# Substitutions in a nanobody against a MerR family regulator

The target was a MerR family transcriptional regulator from Pseudomonadota, possibly a single domain of it.

Target sequence: MPRYTLDQLESLTGLPRRTLRYYMQIGLVDRPIGETRAAYYTDRHLEQFLRVRRLSEEGVSLERIRNLMAGGDSPVPLAPARPGAVRVLSHVHVAPGLELQVDPEQARLSPAQLRHFVQEVINLLEKNLEHH

Starting nanobody, numbered sequentially along the chain: QVQLVESGGGLVQAGGSLRLSCAASESFFSIFSFGWFRQAPGPEREFVATINLGTGTTYYRNSVKGRFTISRDNAKNTVYLQMNNMKPEDTAVYYCAAIALDGSGDGPYRLYWGQGTQVTVSS

Co-folded model of the target and the binder:
């Protein structure tokens, strides 16, 4: 298995050295093995940097990336839609002329959580209408 | 299946030249970069060179700068390593590598490896 330097990781990932260090400082990627001049990186570090890069390219927020990386090596990433893909969306009637469209897979809401959220939206709408 | 296939290895006298080729199958969804690595007797496969396919930017280990050149064929999924002024310490199995998405295009970038090609430099 190769042992990488930080410069080699910069080249392989296309991420600037400053960004590589930042990701390690905030815990998105593990620190190198060893200390100081003996420090080195492995294929695991490379995979972590590439995973963070991929999620960032997909528009995932840094806070969400941190949560995904903290969940270990095997969280299933959400895939982008492809031609011919089928999506199932929930359409929730809130009021005449108002509907919510929710992708339950991407929202990661249980049915109970969705019902609670919808009820809070209905309550908010009713409060606004009472002031008119 | 995605695949990388090296060719062009062999025996060369010190001071001589060899050109390695690495063909990537068209089944890759996209390739971000190619690299060459090598392994002499010992536990570690060492970095030799990379090329970024978007920018054309290259990077070399210090011991091969000025002697080795990584390049690509724009019309093909093929990368080359031109090795000039070869030395006995260049003797190794040379591996092509790619950072790429597989055929699905889903999931993370991964590092893929070829099977390797032997390069031997006689003194």
């Amino acid at each position: 298995m190769p042992r990488y330097t930080l410069d080699q990781l910069e080249s392989l990932t296309g991420l600037p050295r400053r960004t590589l260090r930042y990701y390690m400082q905030i815990g998105l990627v593990d620190r190198p093995i060893g200390e100081t001049r003996a420090a080195y990186y492995t294929d695991r570090h490379l995979e972590q940097f590439l995973r963070v890069r991929r999620l960032s390219e997909e528009g995932v927020s840094l806070e969400r990336i941190r949560n995904l990386m903290a969940g270990g090596d095997s969280p299933v990433p959400l895939a982008p839609a492809r031609p011919g893909a089928v999506r199932v969306l929930s359409h929730v009637h809130v009021a005449p002329g108002l509907e919510l469209q929710v992708d339950p897979e991407q929202a990661r809401l249980s049915p109970a959580q969705l019902r609670h959220f919808v009820q809070e939206v209905i309550n908010l709408l009713e409060k606004n209408l009472e002031h008119h | 299946q995605v695949q990388l296939v090296e060719s062009g290895g062999g025996l060369v006298q010190a001071g001589g030249s060899l050109r390695l080729s690495c063909a990537a199958s068209e089944s890759f969804f996209s390739i971000f970069s190619f690299g060459w690595f090598r392994q002499a007797p010992g536990p570690e496969r060492e970095f030799v060179a990379t090329i970024n396919l978007g920018t054309g930017t290259t990077y070399y280990r210090n011991s091969v700068k000025g002697r080795f050149t990584i390049s690509r064929d724009n019309a093909k999924n093929t990368v080359y390593l031109q090795m000039n002024n070869m030395k006995p310490e260049d003797t190794a199995v040379y591996y092509c590598a790619a950072i790429a998405l597989d055929g699905s295009g889903d999931g993370p970038y991964r590092l893929y490896w070829g099977q390797g090609t032997q390069v031997t430099v006689s003194s």

All structures and binding outcomes here were computed, and none was tested by experiment.

## Trial 1: Phe32 to His, Ser104 to Glu, Gly105 to Asp

Histidine in place of Phe32 in the binder's CDR1, with glutamate for Ser104 and aspartate for Gly105 in CDR3, sharply reduced predicted binding. In the parent, here the starting nanobody, Phe32 lay against target Thr13, Gly14 and Arg53, Gly105 made a backbone hydrogen bond to target Arg54, and Ser104 had no lasting contact. The variant had no reliable docking, so I could only suspect that histidine was too polar for the phenyl ring's site.

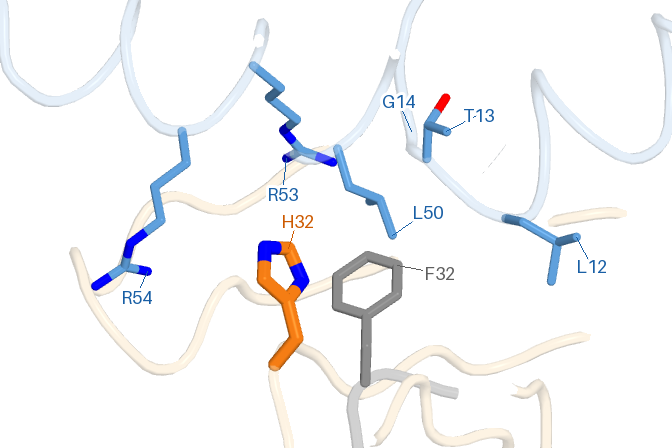
Histidine in place of Phe32 near target Thr13, Gly14 and Arg53, with the old side chain gray, the new one orange and target residues blue. Here and below, any dashes link polar atoms that lie close in one sampled model; the text goes by what most predictions agree on, which may be fewer bonds.

## Trial 2: Tyr59 to Asn, Asp106 to Thr, Gly107 to Asn

When the binder took asparagine in place of Tyr59 and Gly107, and threonine in place of Asp106, predicted binding went far down. Tyr59 in CDR2 had covered Asp7, Gln8 and Ser11 on a target helix. Gly107 had hydrogen-bonded through its backbone to target Arg54, which Asp106 only grazed. No convincing complex emerged. Asparagine may have been too small at 59, or less accommodating than glycine at 107.

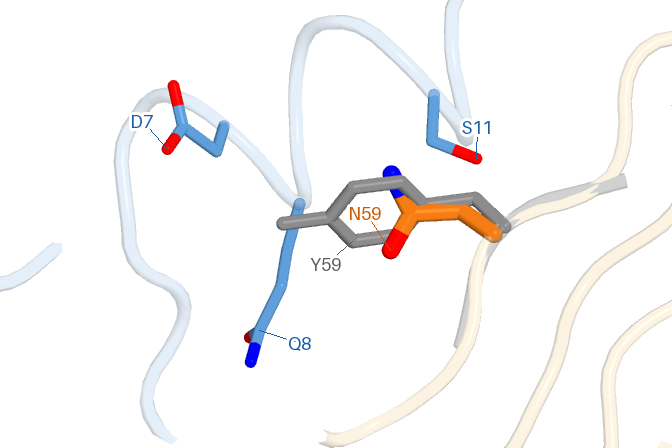
Asparagine in place of Tyr59, overlaid on the parent's pose beside target Asp7, Gln8 and Ser11.

## Trial 3: Phe32 to Asn, Thr50 to Asn, Leu101 to Trp

Checked in silico, asparagine in place of Phe32 and Thr50, with tryptophan in place of Leu101, looked like a severe downgrade. Thr50 in CDR2 had hydrogen-bonded to target Ser11 while touching target Leu12, a job suited to its hydroxyl and methyl groups. Leu101 in CDR3 had rested against target Arg54. The variant could not be placed with confidence, leaving lost nonpolar surface and added bulk both plausible causes.

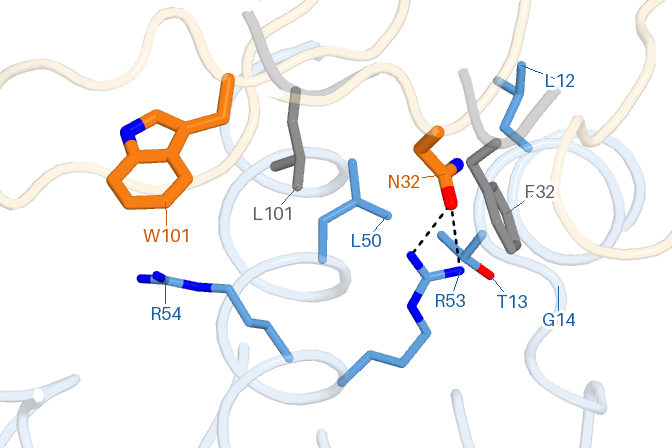
Asparagine in place of Phe32 and tryptophan in place of Leu101, with target Thr13, Arg53 and Arg54.

## Trial 4: Tyr59 to Arg, Ser104 to Gln, Tyr109 to Ile

Given arginine in place of Tyr59, glutamine for Ser104 and isoleucine for Tyr109, the binder was predicted to bind much worse. Tyr109 in CDR3 had lain along the target's helical Leu50, Arg54 and Glu57, hydrogen-bonding to the glutamate. An isoleucine side chain cannot make that bond, and losing both tyrosine rings may explain why no clear binding mode remained.

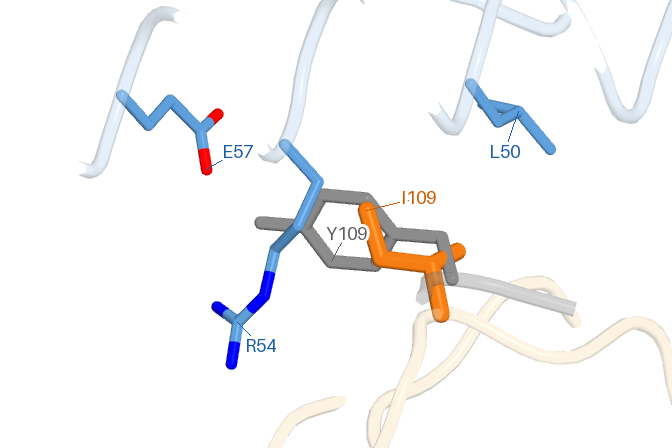
Isoleucine in place of Tyr109, overlaid on the parent's pose with target Leu50, Arg54 and Glu57.

## Trial 5: Thr50 to Ile, Ser104 to Phe, Tyr109 to Arg

Swapping in isoleucine for Thr50, phenylalanine for Ser104 and arginine for Tyr109 left a far weaker predicted binder. Its position on the target was uncertain. The hydroxyls suited to target Ser11 and Glu57 were gone, and although arginine could in principle pair with Glu57, the target's nearby Arg53 and Arg54 may have repelled it.

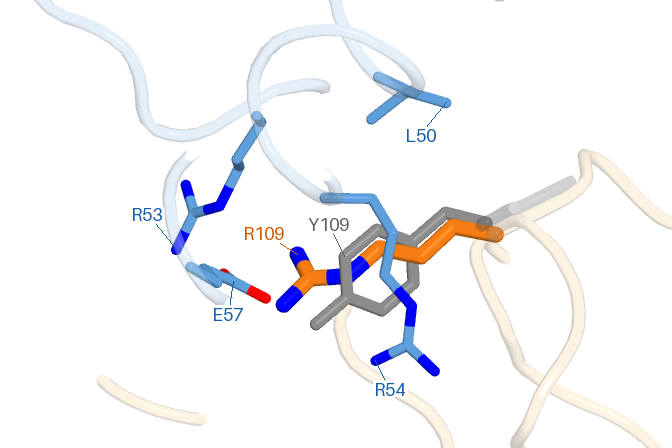
Arginine in place of Tyr109, overlaid on the parent's pose with target Leu50, Arg53, Arg54 and Glu57.

## Trial 6: Leu101 to Trp, Ser104 to Trp, Gly107 to Met

With tryptophan in place of Leu101 and Ser104, and methionine in place of Gly107, the modelled association seemed to deteriorate badly. Leu101 and Gly107 had both engaged target Arg54. So much bulk may have kept CDR3 from fitting around that arginine, though there was no dependable complex to inspect. The starting nanobody remained the parent.

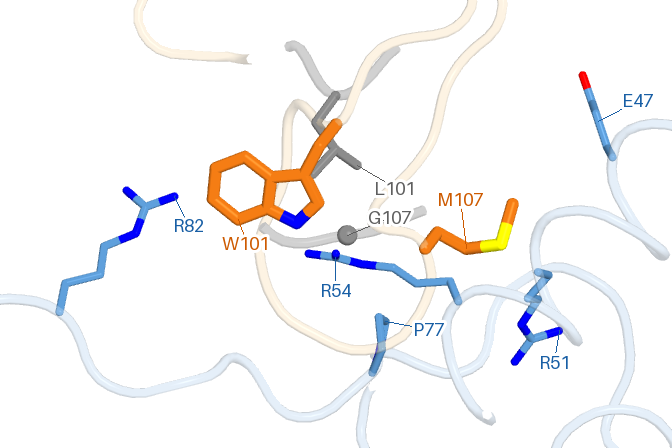
Methionine in place of Gly107 and tryptophan in place of Leu101, overlaid on the parent's pose near target Glu47, Arg51 and Arg54.

## Trial 7: Phe32 to Leu, Asp106 to Gly, Pro108 to Met

What leucine in place of Phe32, glycine for Asp106 and methionine for Pro108 did was boost predicted binding. Leu32 kept target Thr13 and Arg53 but gave up Gly14. Where Pro108 had only brushed target Arg54, Met108 lay against both Arg51 and Arg54, plausibly because a flexible, nonpolar side chain suits arginine's aliphatic stem. Position 106 still just grazed Arg54.

Elsewhere, binder Ser33 reached target Leu12, Ile99 reached target Leu46, and Asn52 hydrogen-bonded to the backbone of target Ser11. Tyr59 lost its contact with that serine, and Gly105 its bond to target Arg54. No substitution could be credited alone, and all three passed into the new parent.

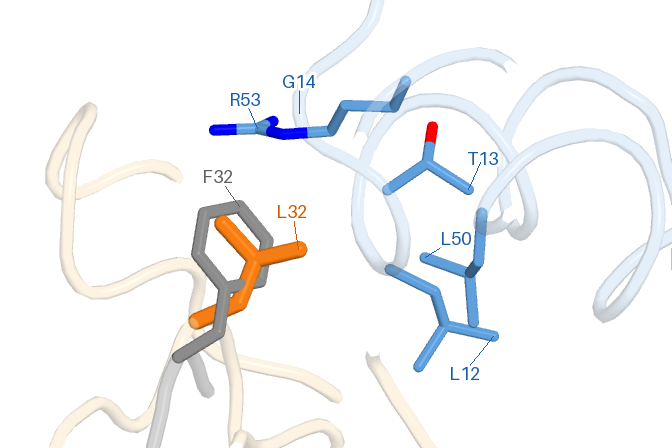
Leucine in place of Phe32, with target Leu12, Thr13, Gly14, Leu50 and Arg53.

## Trial 8: Thr57 to Arg, Ile99 to Met, Gly107 to Arg

When arginine was put in place of Thr57 and Gly107, and methionine in place of Ile99, computed binding fell steeply. Thr57 in CDR2 had scarcely met target Ser11, but Ile99 in CDR3 had sat on the target's hydrophobic Leu12, Leu46 and Leu50. The variant found no settled orientation, perhaps because it lacked isoleucine's branched shape or glycine's backbone freedom.

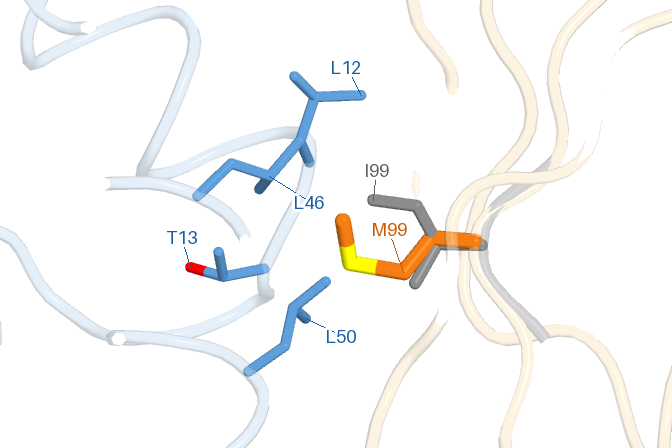
Methionine in place of Ile99, overlaid on the parent's pose with target Leu12, Leu46 and Leu50.

## Trial 9: Phe29 to Arg, Thr55 to Lys, Gly105 to Arg

In silico, arginine in place of Phe29 and Gly105, with lysine in place of Thr55, looked like an upgrade. Neither position 29 in CDR1 nor 105 in CDR3 held the target before or after. Lys55 in CDR2 newly skimmed target Gly14 and Pro16, while Leu32 lost target Thr13. These contacts did not explain the gain. The variant became the parent.

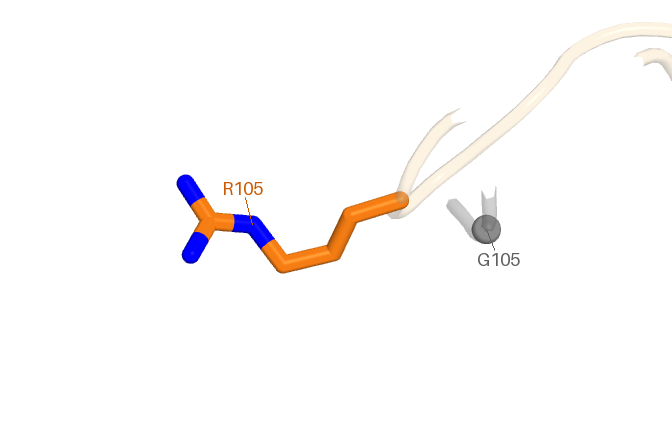
Arginine in place of Gly105, with no target residue near enough to draw.

## Trial 10: Leu32 to Ala, Leu101 to Ala, Tyr109 to Arg

With alanine in place of Leu32 and Leu101, and arginine in place of Tyr109, the binder was expected to bind far worse. The leucines had touched target Arg53 and Arg54 respectively, and Tyr109 had spanned both, along with target Leu50 and Glu57. No trustworthy docking survived, possibly because nonpolar cover was stripped from a basic surface while positive charge was added.

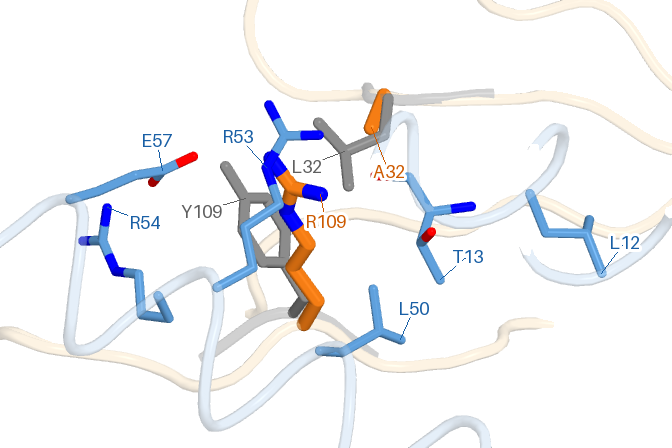
Arginine in place of Tyr109 and alanine in place of Leu32, overlaid on the parent's pose near target Arg53, Arg54 and Glu57.

## Trial 11: Gly107 to Gln, Met108 to Trp, Tyr109 to Leu

After taking glutamine in place of Gly107, tryptophan for Met108 and leucine for Tyr109, the nanobody ended up a much weaker predicted binder. This whole CDR3 stretch had gripped target Arg54, with Met108 also on target Arg51 and Tyr109 bonded to target Glu57. Leucine could not supply that bond, and the larger residues may have crowded the helix, but the complex was too uncertain to tell.

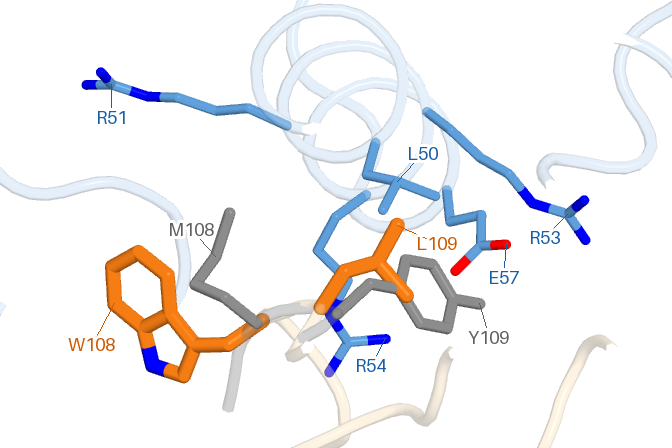
Leucine in place of Tyr109 and tryptophan in place of Met108, overlaid on the parent's pose near target Arg51, Arg54 and Glu57.

## Trial 12: Thr50 to Asp, Leu101 to Ile, Leu111 to Val

With aspartate in place of Thr50, isoleucine for Leu101 and valine for Leu111, the predicted association deteriorated greatly. The binder docked differently. Asp50 formed a salt bridge with target Arg53, replacing threonine's contacts with target Ser11 and Leu12, and Ile101 let go of target Arg54. Val111 in CDR3 pressed against target Asp43 with a backbone hydrogen bond, where leucine had only skimmed target Tyr4, Asp43 and Leu46. The new polar contacts apparently did not make up for the original fit.

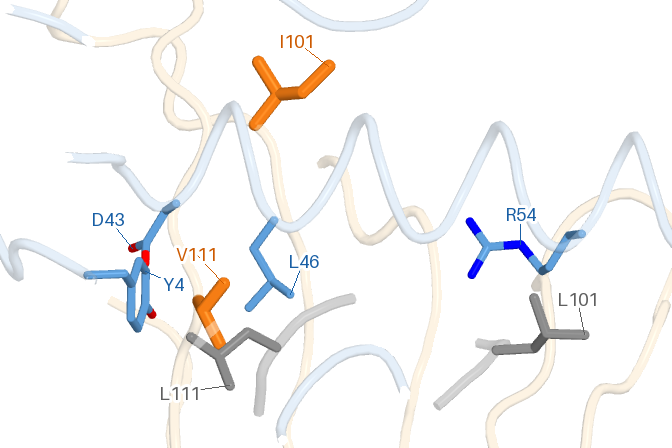
Valine in place of Leu111 and isoleucine in place of Leu101, with target Tyr4, Asp43, Leu46 and Arg54.

## Trial 13: Leu32 to Phe, Asn52 to Leu, Tyr109 to Phe

The effect of phenylalanine in place of Leu32 and Tyr109, with leucine in place of Asn52, was to cut predicted binding drastically. No credible arrangement was found. Leu32 had touched target Arg53, but so had phenylalanine in the starting design. I therefore suspected the lost polar groups: Asn52 in CDR2 had bonded to the backbone of target Ser11, and Tyr109 to target Glu57.

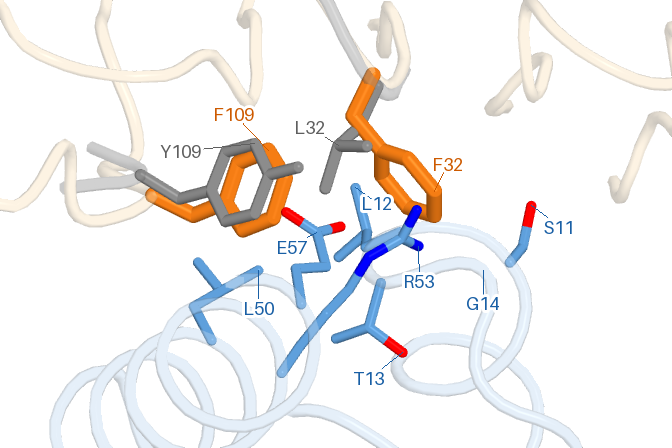
Phenylalanine in place of Tyr109 and Leu32, overlaid on the parent's pose near target Thr13, Leu50, Arg53 and Glu57.

## Trial 14: Tyr59 to Lys, Ile99 to Leu, Met108 to Asp

When the binder carried lysine in place of Tyr59, leucine for Ile99 and aspartate for Met108, predicted binding dropped a long way. Lys59 kept target Asp7 and traded Gln8 for Ser11. Leu99 retained target Leu12 and Leu50 but missed Leu46. Asp108 gained a salt bridge to target Arg54 and lost Arg51.

Although Leu32 regained target Thr13, both Leu101 and Tyr109 came off target Arg54, and Tyr109 lost its bond to target Glu57. The new salt bridge may have drawn the arginine away from its other partners.

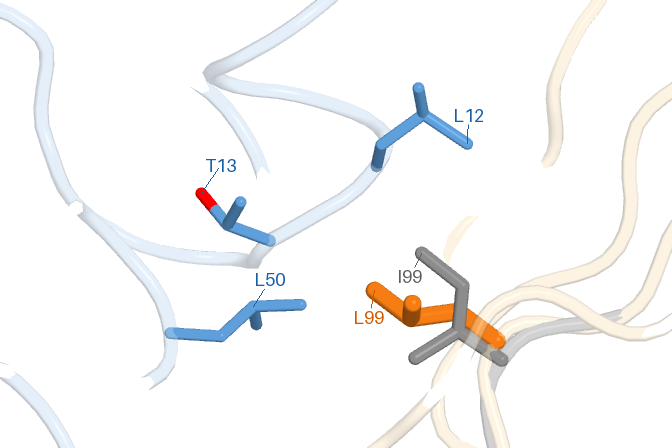
Leucine in place of Ile99, with the parent overlaid on the new pose beside target Leu12, Thr13 and Leu50.

## Trial 15: Ser30 to Asn, Gly54 to Glu, Gly56 to Asp

Checked computationally, asparagine in place of Ser30 in CDR1, with glutamate for Gly54 and aspartate for Gly56 in CDR2, looked like an improvement. None of these positions had held the target, and Asn30 and Asp56 still did not. Glu54, however, formed a salt bridge with target Arg53. Leu32 also recovered target Thr13, Lys55 settled against target Gly14, and Tyr59 regained target Ser11. The charge pair was a plausible contributor, though never tested alone. All three substitutions were kept.

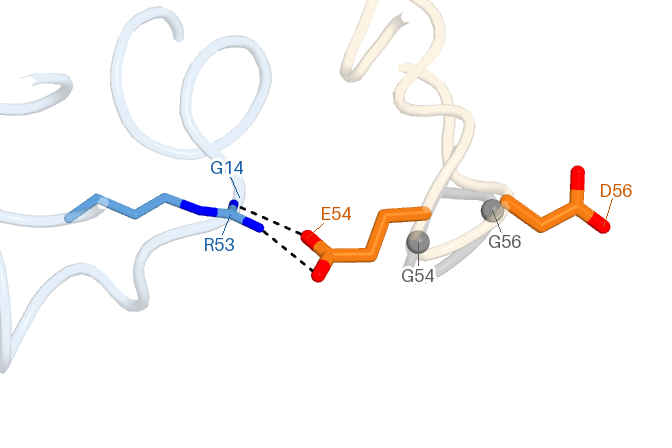
Glutamate in place of Gly54 and aspartate in place of Gly56, with target Gly14 and Arg53.

## The final design

The best design combined the substitutions of trials 7, 9 and 15. It had a confidently modelled interface and was predicted to bind far better than the starting nanobody.

Final sequence: QVQLVESGGGLVQAGGSLRLSCAASESFRNILSFGWFRQAPGPEREFVATINLEKDTTYYRNSVKGRFTISRDNAKNTVYLQMNNMKPEDTAVYYCAAIALDGSRGGMYRLYWGQGTQVTVSS

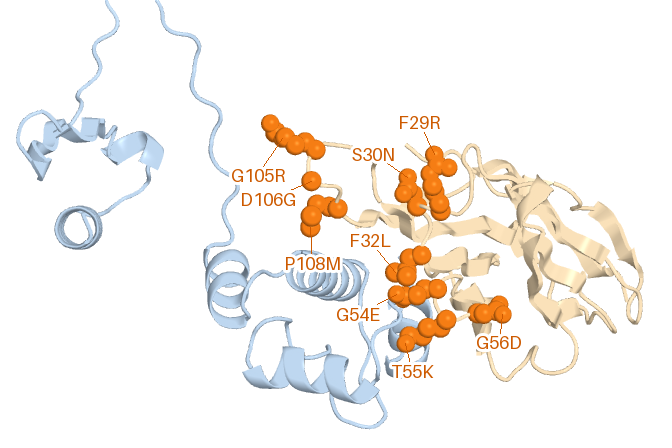
The whole final complex, with the target pale blue, the binder pale orange and side chains that differ from the start as orange spheres.

## What this target wants from a binder

The predictions favored a hydrophobic center, with the binder's branched Ile99 on target Leu12, Leu46 and Leu50. Around target Arg54 they favored nonpolar Leu101 and Met108, glycine at 107, and Tyr109, whose ring lay along the helix and whose hydroxyl suited target Glu57. Target Arg53 was well served by nonpolar Leu32 and acidic Glu54.

On the target's helix from Asp7 to Thr13, the favored binder offered small hydrogen-bonding residues, Ser33, Thr50 and Asn52, alongside aromatic Tyr59. Its framework residues were never varied: Phe37, Phe47 and Trp113 covered target Pro2, Tyr4 and Gln8 between them, and Glu44 paired with target Arg3.

The predictions disfavored every variant that replaced binder Thr50, Tyr59, Ile99, Leu101, Gly107 or Tyr109, even conservatively, or put a polar or tiny residue at 32. Substitutions always came in groups, so these are cautions rather than individual verdicts. New salt bridges accompanied large predicted losses when established contacts gave way, and a gain when the bridge came from a previously unused position and the central contacts held.